Reading a nanobody interface, one trial at a time

The starting design is a 124-residue nanobody modelled against a Ref family protein from Endozoicomonas, possibly a single domain of it. All structures and binding effects here are computed, and none is measured.

Target sequence: MKRQQYKNLAASIGCLACEKMNMPGTPAQLHHPRAGQGMAQRASDYDVIPLCREHHQGSVLSVHMTPVEFKFLFGTEQQLSDETRQRVADLKQQSIGGSYD

Starting nanobody: EVQLVESGGGLVQPGGSLRLSCAASGRIESAPIVGWYRQAPGKGRELVAGITIAINNAGYADSVKGRFTISRDNAKNTLYLQMNSLRPEDTAVYYCAFLVYRRVGGIVEGTDYWGQGTLVTVSS

Folding the sequences together gives this model.
Amino acid sequence: MKRQQYKNLAASIGCLACEKMNMPGTPAQLHHPRAGQGMAQRASDYDVIPLCREHHQGSVLSVHMTPVEFKFLFGTEQQLSDETRQRVADLKQQSIGGSYD
Amino acid sequence: EVQLVESGGGLVQPGGSLRLSCAASGRIESAPIVGWYRQAPGKGRELVAGITIAINNAGYADSVKGRFTISRDNAKNTLYLQMNSLRPEDTAVYYCAFLVYRRVGGIVEGTDYWGQGTLVTVSS
Repeated sequence: MKRQQYKNLAASIGCLACEKMNMPGTPAQLHHPRAGQGMAQRASDYDVIPLCREHHQGSVLSVHMTPVEFKFLFGTEQQLSDETRQRVADLKQQSIGGSYD
Repeated sequence: EVQLVESGGGLVQPGGSLRLSCAASGRIESAPIVGWYRQAPGKGRELVAGITIAINNAGYADSVKGRFTISRDNAKNTLYLQMNSLRPEDTAVYYCAFLVYRRVGGIVEGTDYWGQGTLVTVSS
């Protein structure tokens, strides 16, 4: 899967934190855990986590402003990145149309 | 307005137990995140235990795992913290918090509500 296609599918999931609070469908930004530069930055595009502005950068509870609380309540960045990859894989399987049941 | 009232703090010997309660009064919308924080003298406030509505598991700070248990009685709109095997370093003012989120036009905004705190002192 190409990097831009992956990012588009990841964003389409919506905010994972909102989903875990039973508020699915919140428009998401893409958070890069420990983003690098150049070649490392390309690899990190497959690690992105879709989060709304509030849970990405907000002051109450976000991965940037309150990272200890965020990890505590929603999981580690590794866990959320793994969930995102699984969700993208599921979305690609559906877009192939193999389930026109 | 939401008001939170903590109770159950007090003086206890090391190894003892206390149960903290946090009763909400006034109107609470949905409270998808509830938790207990503590602040020891001269230190910052830290999250001790929390529950999210979508996760059936509670989360705990490493320093209290296996000793503290958070629970919520939704019918009574009350949050609890059972504290066992208390240590002097658990001495702090304990606060409950309800984090409420609303989505308007695709934008999610958070609001936190805090109680006044209840003092727990663990000393011989």

Numbering runs sequentially along each chain, not by an antibody scheme. The binder's CDR1 and CDR2 rest against target Met21 and Leu73, while its framework Leu47 meets the helix carrying target Glu69 and Phe72. In CDR3, Leu99 lies on the target's Val60 and Leu61, Tyr101 sits among target Met21, Met23, Glu54 and His55, and Arg103 reaches the target loop from Met23 to Thr26. Each trial makes replacements in the running best, initially this design, and is compared with it.

1. Problem: Is predicted binding weaker or stronger with p.Ile33Ser + p.Arg103Phe? Solution: Much weaker. Ile33 in CDR1 ordinarily packs against target Met21, Leu73 and Phe74, while Arg103 hydrogen-bonds to target Thr26 and the backbone of Met23 and Pro24. The variant has no reliable pose. Serine offers little hydrophobic surface and phenylalanine's ring cannot donate those bonds, so either could be responsible.

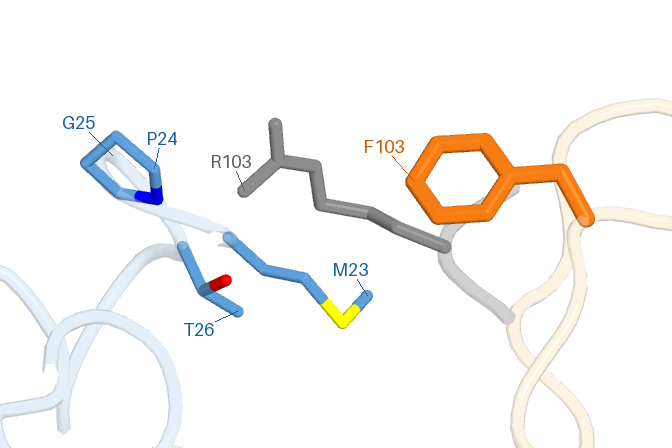
Replacement p.Arg103Phe is overlaid on the earlier pose near target Met23, Pro24 and Thr26, with the old side chain gray, the new one orange and target residues blue. Dashes in these pictures mark polar contacts in a single prediction; the text follows the consensus of the predictions, so the two can differ.

2. Problem: Does p.Ile33Met + p.Gly50Asn leave predicted binding unchanged? Solution: No, it falls sharply. Gly50 in CDR2 only grazes target Phe72 and Leu73. Asparagine may intrude there, or flexible methionine may fit less well than Ile33, but the model settles on no convincing complex.

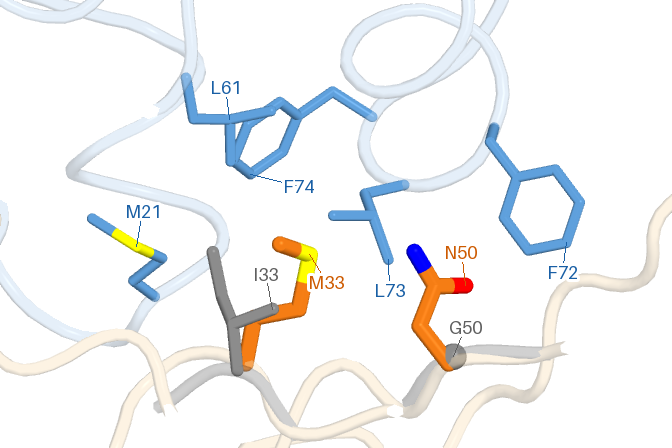
Replacements p.Ile33Met + p.Gly50Asn are overlaid on the earlier pose near target Met21, Phe72 and Leu73.

3. Problem: Would you expect p.Leu99Gly + p.Tyr101Lys to bind more tightly or more loosely than the running best? Solution: Far more loosely, by prediction. Glycine removes the side chain covering target Val60 and Leu61, and lysine puts a charge where a ring lay against target methionines. Both plausibly cost packing, though the new pose is uncertain.

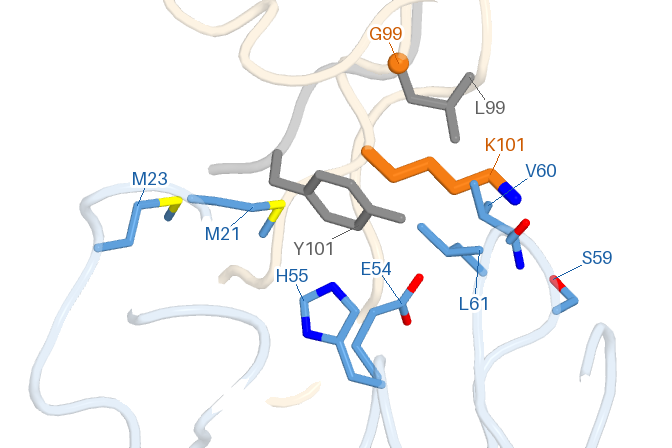
Replacements p.Leu99Gly + p.Tyr101Lys are overlaid on the earlier pose near target Met21, His55 and Val60.

4. Problem: Does p.Gly50Arg + p.Arg103Lys lose predicted affinity? Solution: Yes, a great deal, and no dependable pose emerges. Lysine keeps the charge of Arg103 but lacks its flat, branched hydrogen-bonding group. The bulky arginine at binder position 50 could equally explain the loss.

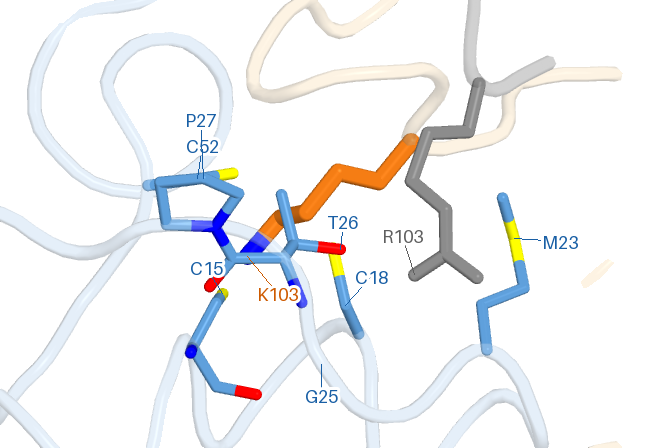
Replacement p.Arg103Lys is overlaid on the earlier pose near target Met23 and Thr26.

5. Problem: Relative to the running best, is p.Gly50His + p.Arg103Glu modelled as tighter or looser? Solution: Much looser, with its placement unresolved. Glutamate cannot donate hydrogen bonds to the target's backbone carbonyls as arginine can, and histidine may crowd target Phe72 and Leu73.

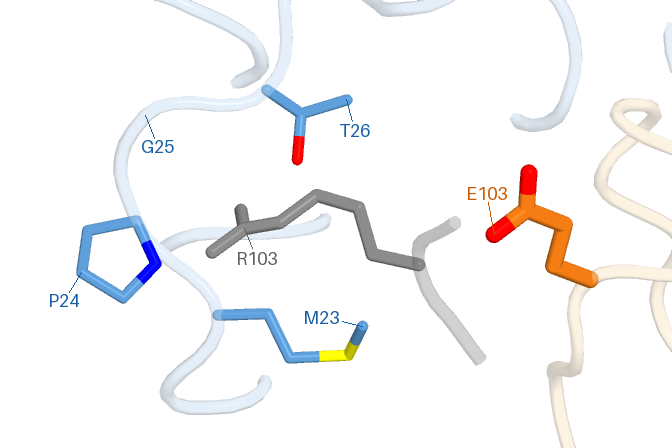
Replacement p.Arg103Glu is overlaid on the earlier pose near target Met23, Pro24 and Thr26.

6. Problem: Weaker or stronger in the model: p.Ile33Val? Solution: Neither, and Ile33 stays. Valine, shorter by a carbon, still packs against target Met21 and Leu73 but no longer against Phe74. That last contact appears dispensable here.

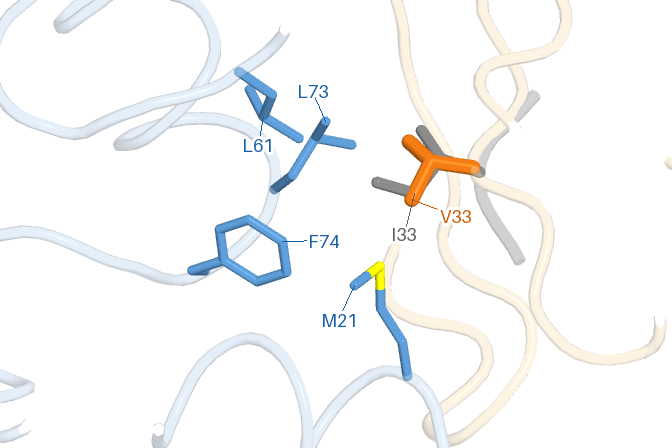
Replacement p.Ile33Val is shown with target Met21, Leu73 and Phe74.

7. Problem: Does p.Ile33Thr + p.Gly110Ser leave computed binding unchanged? Solution: No, it goes down, and the pose is doubtful. Threonine resembles valine in shape but brings a hydroxyl to a hydrophobic patch. Serine also adds a side chain where CDR3's Gly110 skims target Glu54 and Val60, so the cause stays open.

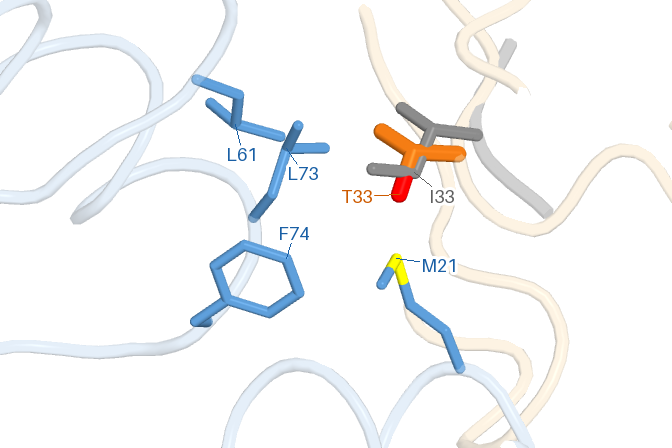
Replacement p.Ile33Thr is shown with target Met21, Leu73 and Phe74.

8. Problem: Can you tell whether p.Gly50Glu + p.Leu99Phe binds more tightly or more loosely? Solution: More loosely, the model predicts, without a trustworthy pose. Glutamate brings charge toward target Phe72 and Leu73, while phenylalanine may be too broad for leucine's place on target Val60 and Leu61.

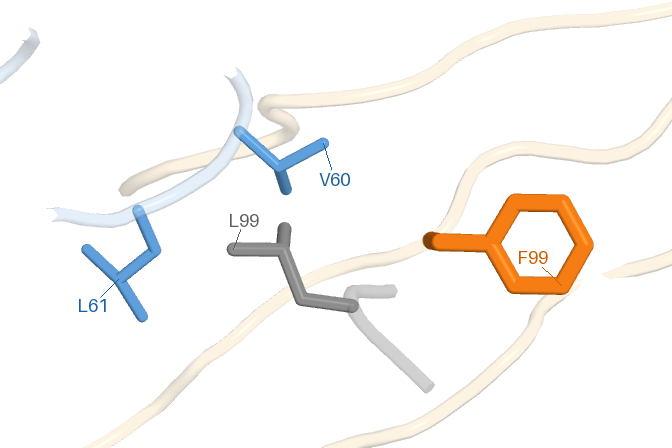
Replacement p.Leu99Phe is shown with target Val60 and Leu61.

9. Problem: Does p.Tyr101Phe lose predicted affinity? Solution: No, it gains greatly and becomes the running best. The ring keeps target Met21, Glu54 and His55, leaves Met23, and now reaches Val60 and Leu61. Elsewhere, binder Thr52 stops packing on target Leu73. Only a hydroxyl is removed, which suggests that a wholly nonpolar ring settles better into this largely hydrophobic site.

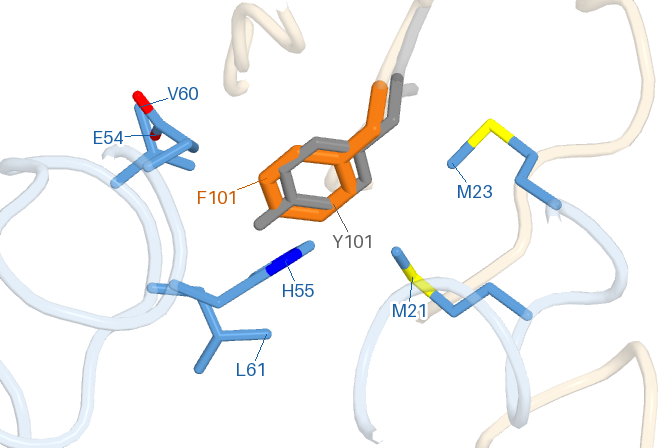
Replacement p.Tyr101Phe is shown with target Met21, His55, Val60 and Leu61.

10. Problem: Is p.Phe101Asn + p.Val108Trp predicted to be a tighter or a looser binder? Solution: Far looser, with no credible pose. Small, polar asparagine probably cannot replace the ring's packing. Tryptophan may also overfill the spot where CDR3's Val108 meets target Cys18, Thr26, Cys52 and Glu54.

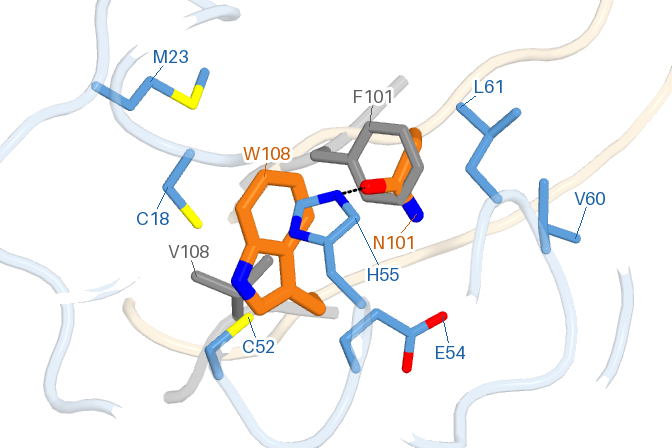
Replacements p.Phe101Asn + p.Val108Trp are shown with target Cys18, Cys52, Glu54 and His55.

11. Problem: Weaker or stronger, as computed: p.Asn57His + p.Asp112Ala? Solution: Stronger, and both are carried forward. Asn57 in CDR2 has no lasting target contact, whereas histidine hydrogen-bonds to the backbone of target Phe72 and packs on Leu73. In CDR3, Ala112 merely brushes target Val60, as aspartate does. Binder Leu47 gains target Leu73, the backbone of binder Gly110 bonds to target Glu54, and binder Tyr37 loses target Glu69. Histidine offers the more visible explanation, but removing the aspartate's charge may contribute.

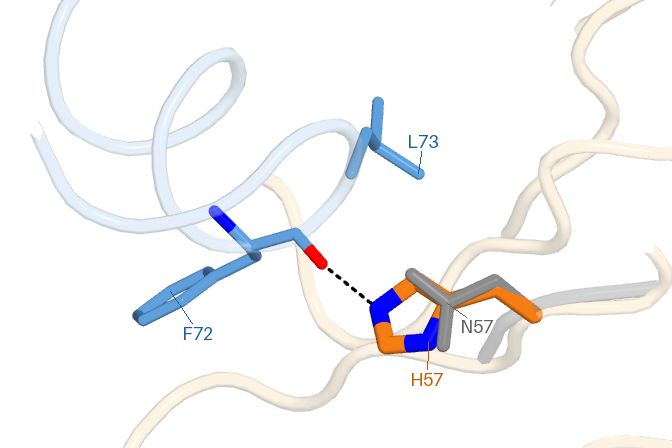
Replacement p.Asn57His is shown with target Phe72 and Leu73.

12. Problem: Does p.Thr52Val + p.Val104Ile leave modelled binding unchanged? Solution: No, it goes up, and this variant is the new running best. In CDR2, Thr52's hydrogen bond to the backbone of target Leu73 gives way to valine packing on Leu73 and Phe74. CDR3 position 104 has no steady target contact before or after. Hydrophobic cover may be worth more here than the bond, although the replacements are not tested separately.

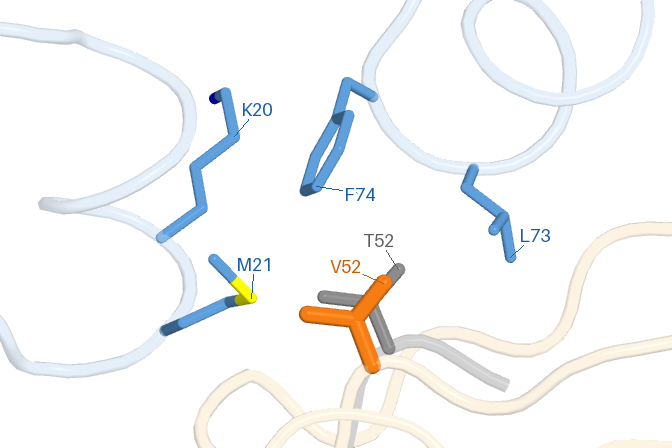
Replacement p.Thr52Val is shown with target Leu73 and Phe74.

13. Problem: Would p.Gly50Asp + p.Phe101Ile hold the target more tightly or more loosely? Solution: Much more loosely, by prediction, with no settled pose. Isoleucine is hydrophobic but may not span target Met21 to Leu61 as the flat ring does. Aspartate adds a further possible penalty beside target Phe72 and Leu73.

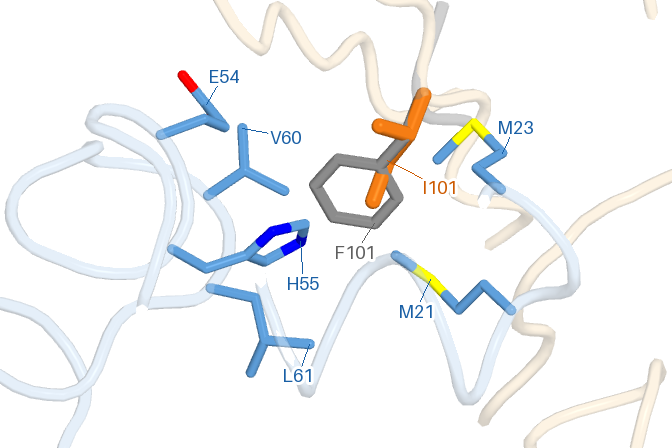
Replacement p.Phe101Ile is overlaid on the earlier pose near target Met21, His55 and Leu61.

14. Problem: Does p.Gly50Ser + p.Thr111Ile lose computed affinity? Solution: Yes, heavily. Ser50 still only grazes target Phe72 and Leu73, and CDR3's Ile111, like threonine, hardly meets target Val60. However, binder Ile33 loses target Phe74, and binder Val52 loses Leu73 and Phe74. The harm seems indirect, perhaps because even a small side chain at binder position 50 displaces its neighbours.

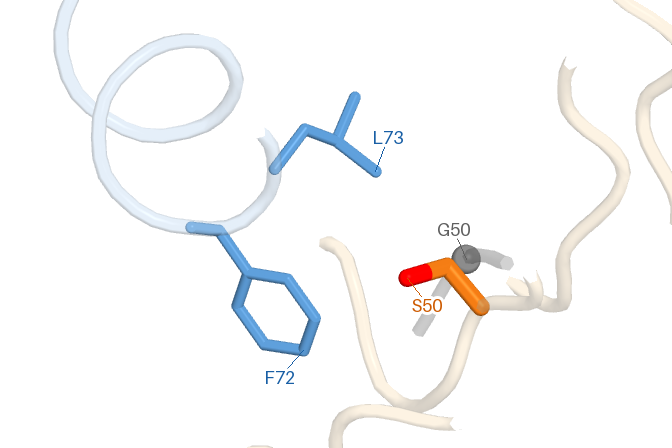
Replacement p.Gly50Ser is shown with target Phe72 and Leu73.

15. Problem: Is p.Ile55Tyr + p.Phe101Ser tighter or looser in the prediction? Solution: Far looser. In CDR2, Tyr55 keeps isoleucine's packing on target Lys20 and adds a hydrogen bond to the backbone of Leu73. Ser101, however, makes only glancing contact with target Met21, Met23 and His55, and binder Ile33 loses target Phe74. The lost ring packing probably outweighs the new bond.

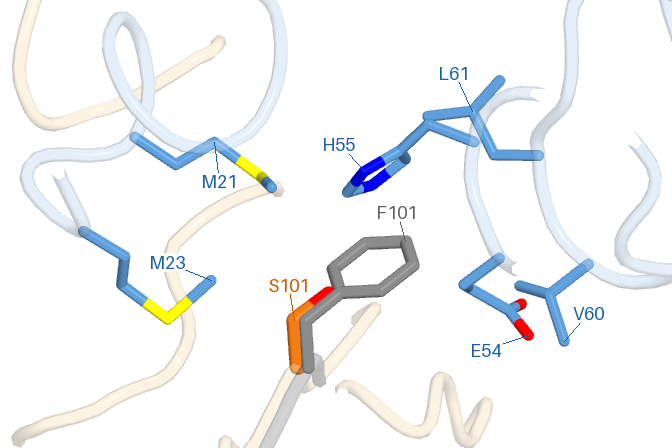
Replacement p.Phe101Ser is shown with target Met21, Met23 and His55.

16. Problem: Is modelled binding weaker or stronger with p.Ile55Val + p.Phe101His? Solution: Much weaker. Val55 preserves the contact with target Lys20. His101 packs on target Met21 and His55 and hydrogen-bonds to the latter, but gives up Glu54, Val60 and Leu61. A smaller, polar ring seems a poor substitute.

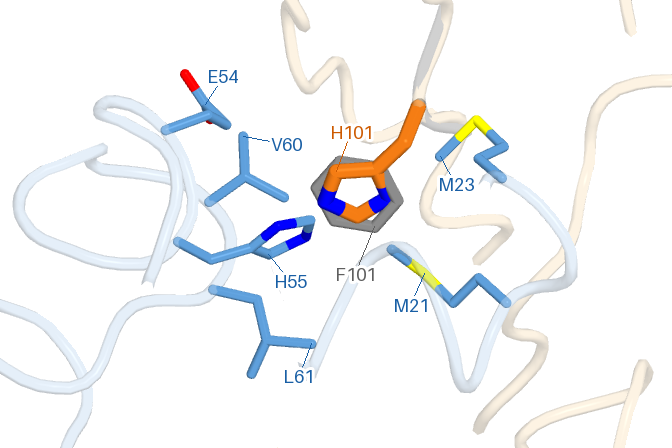
Replacement p.Phe101His is shown with target Met21, His55, Val60 and Leu61.

17. Problem: Does p.Leu99Trp + p.Val108Arg leave predicted binding unchanged? Solution: No, it drops steeply. Trp99 packs on target Val60, as leucine does. Arg108 keeps target Cys18, trades Cys52 and Glu54 for Met23, and hydrogen-bonds to Thr26. Binder Pro32 gains target Met23, but binder Arg103 loses its packing and backbone bond there, and Phe101 loses target Val60. The larger side chains appear to disturb established contacts.

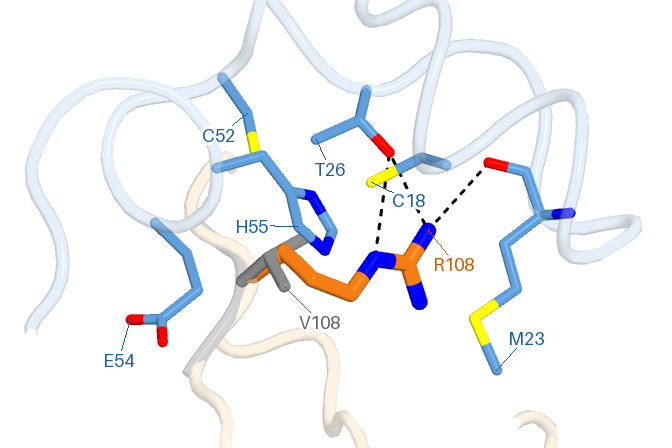
Replacement p.Val108Arg is shown with target Cys18, Met23 and Thr26.

18. Problem: Would you expect tighter or looser binding from p.Gly50Pro + p.Phe101Tyr? Solution: The prediction is far looser. Pro50 packs on target Phe72 and Leu73, yet binder Val52 loses target Leu73 and Phe74, and binder Ile55 loses target Lys20. Tyr101 returns to target Met23 and abandons Val60 and Leu61. This reverses trial 9, and proline may also distort CDR2.

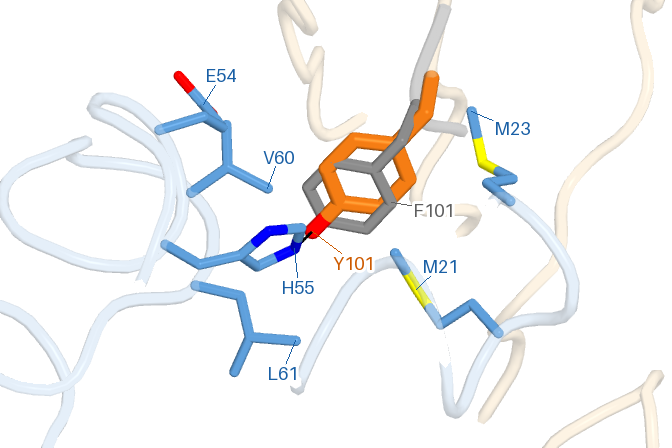
Replacement p.Phe101Tyr is shown with target Met23, Val60 and Leu61.

19. Problem: Does p.Ile33Val lose predicted affinity in the present running best? Solution: No, affinity is roughly preserved, and Ile33 is retained. Isoleucine's packing on target Met21, Leu73 and Phe74 shrinks to faint contact with Met21, Leu61 and Leu73. The contacts do not explain why this costs so little.

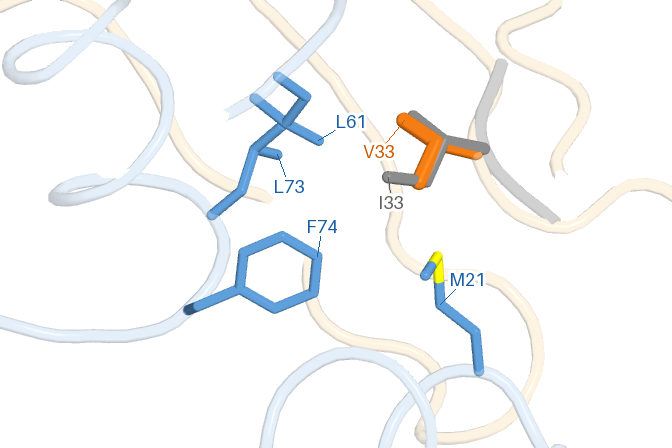
Replacement p.Ile33Val is shown with target Met21, Leu61 and Leu73.

The best design overall comes from trial 12 and carries p.Thr52Val + p.Asn57His + p.Tyr101Phe + p.Val104Ile + p.Asp112Ala. It is predicted to bind far better than the start, with a confidently modelled interface.

Final nanobody: EVQLVESGGGLVQPGGSLRLSCAASGRIESAPIVGWYRQAPGKGRELVAGIVIAINHAGYADSVKGRFTISRDNAKNTLYLQMNSLRPEDTAVYYCAFLVFRRIGGIVEGTAYWGQGTLVTVSS

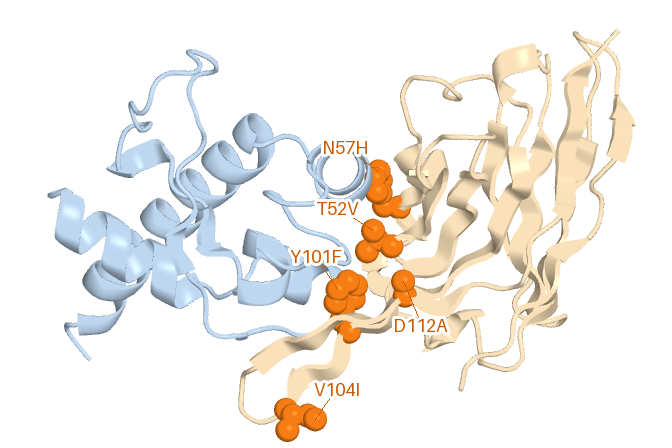
The whole final complex has the target in pale blue, the binder in pale orange and side chains differing from the start as orange spheres.

The predictions favor phenylalanine at binder position 101, spanning target Met21, Glu54, His55, Val60 and Leu61. This is the only gain traced to a single replacement. Around target Phe72, Leu73 and Phe74, they favor isoleucine or valine at binder position 33, valine at 52 and a hydrogen-bonding histidine at 57, with framework Leu47 alongside. They also support keeping binder Arg103 for the target's Met23 to Thr26 loop, moderate hydrophobic side chains at binder positions 99 and 108, and Gly110, whose backbone bonds to target Glu54.

What the predictions disfavor is any tested side chain at binder Gly50, polar or smaller residues at 101, polar residues at 33, and added bulk at 99 or 108. These warnings rest mostly on paired replacements, so individual blame is uncertain. In these models, a new hydrogen bond does not rescue a variant that gives up the packing of Phe101.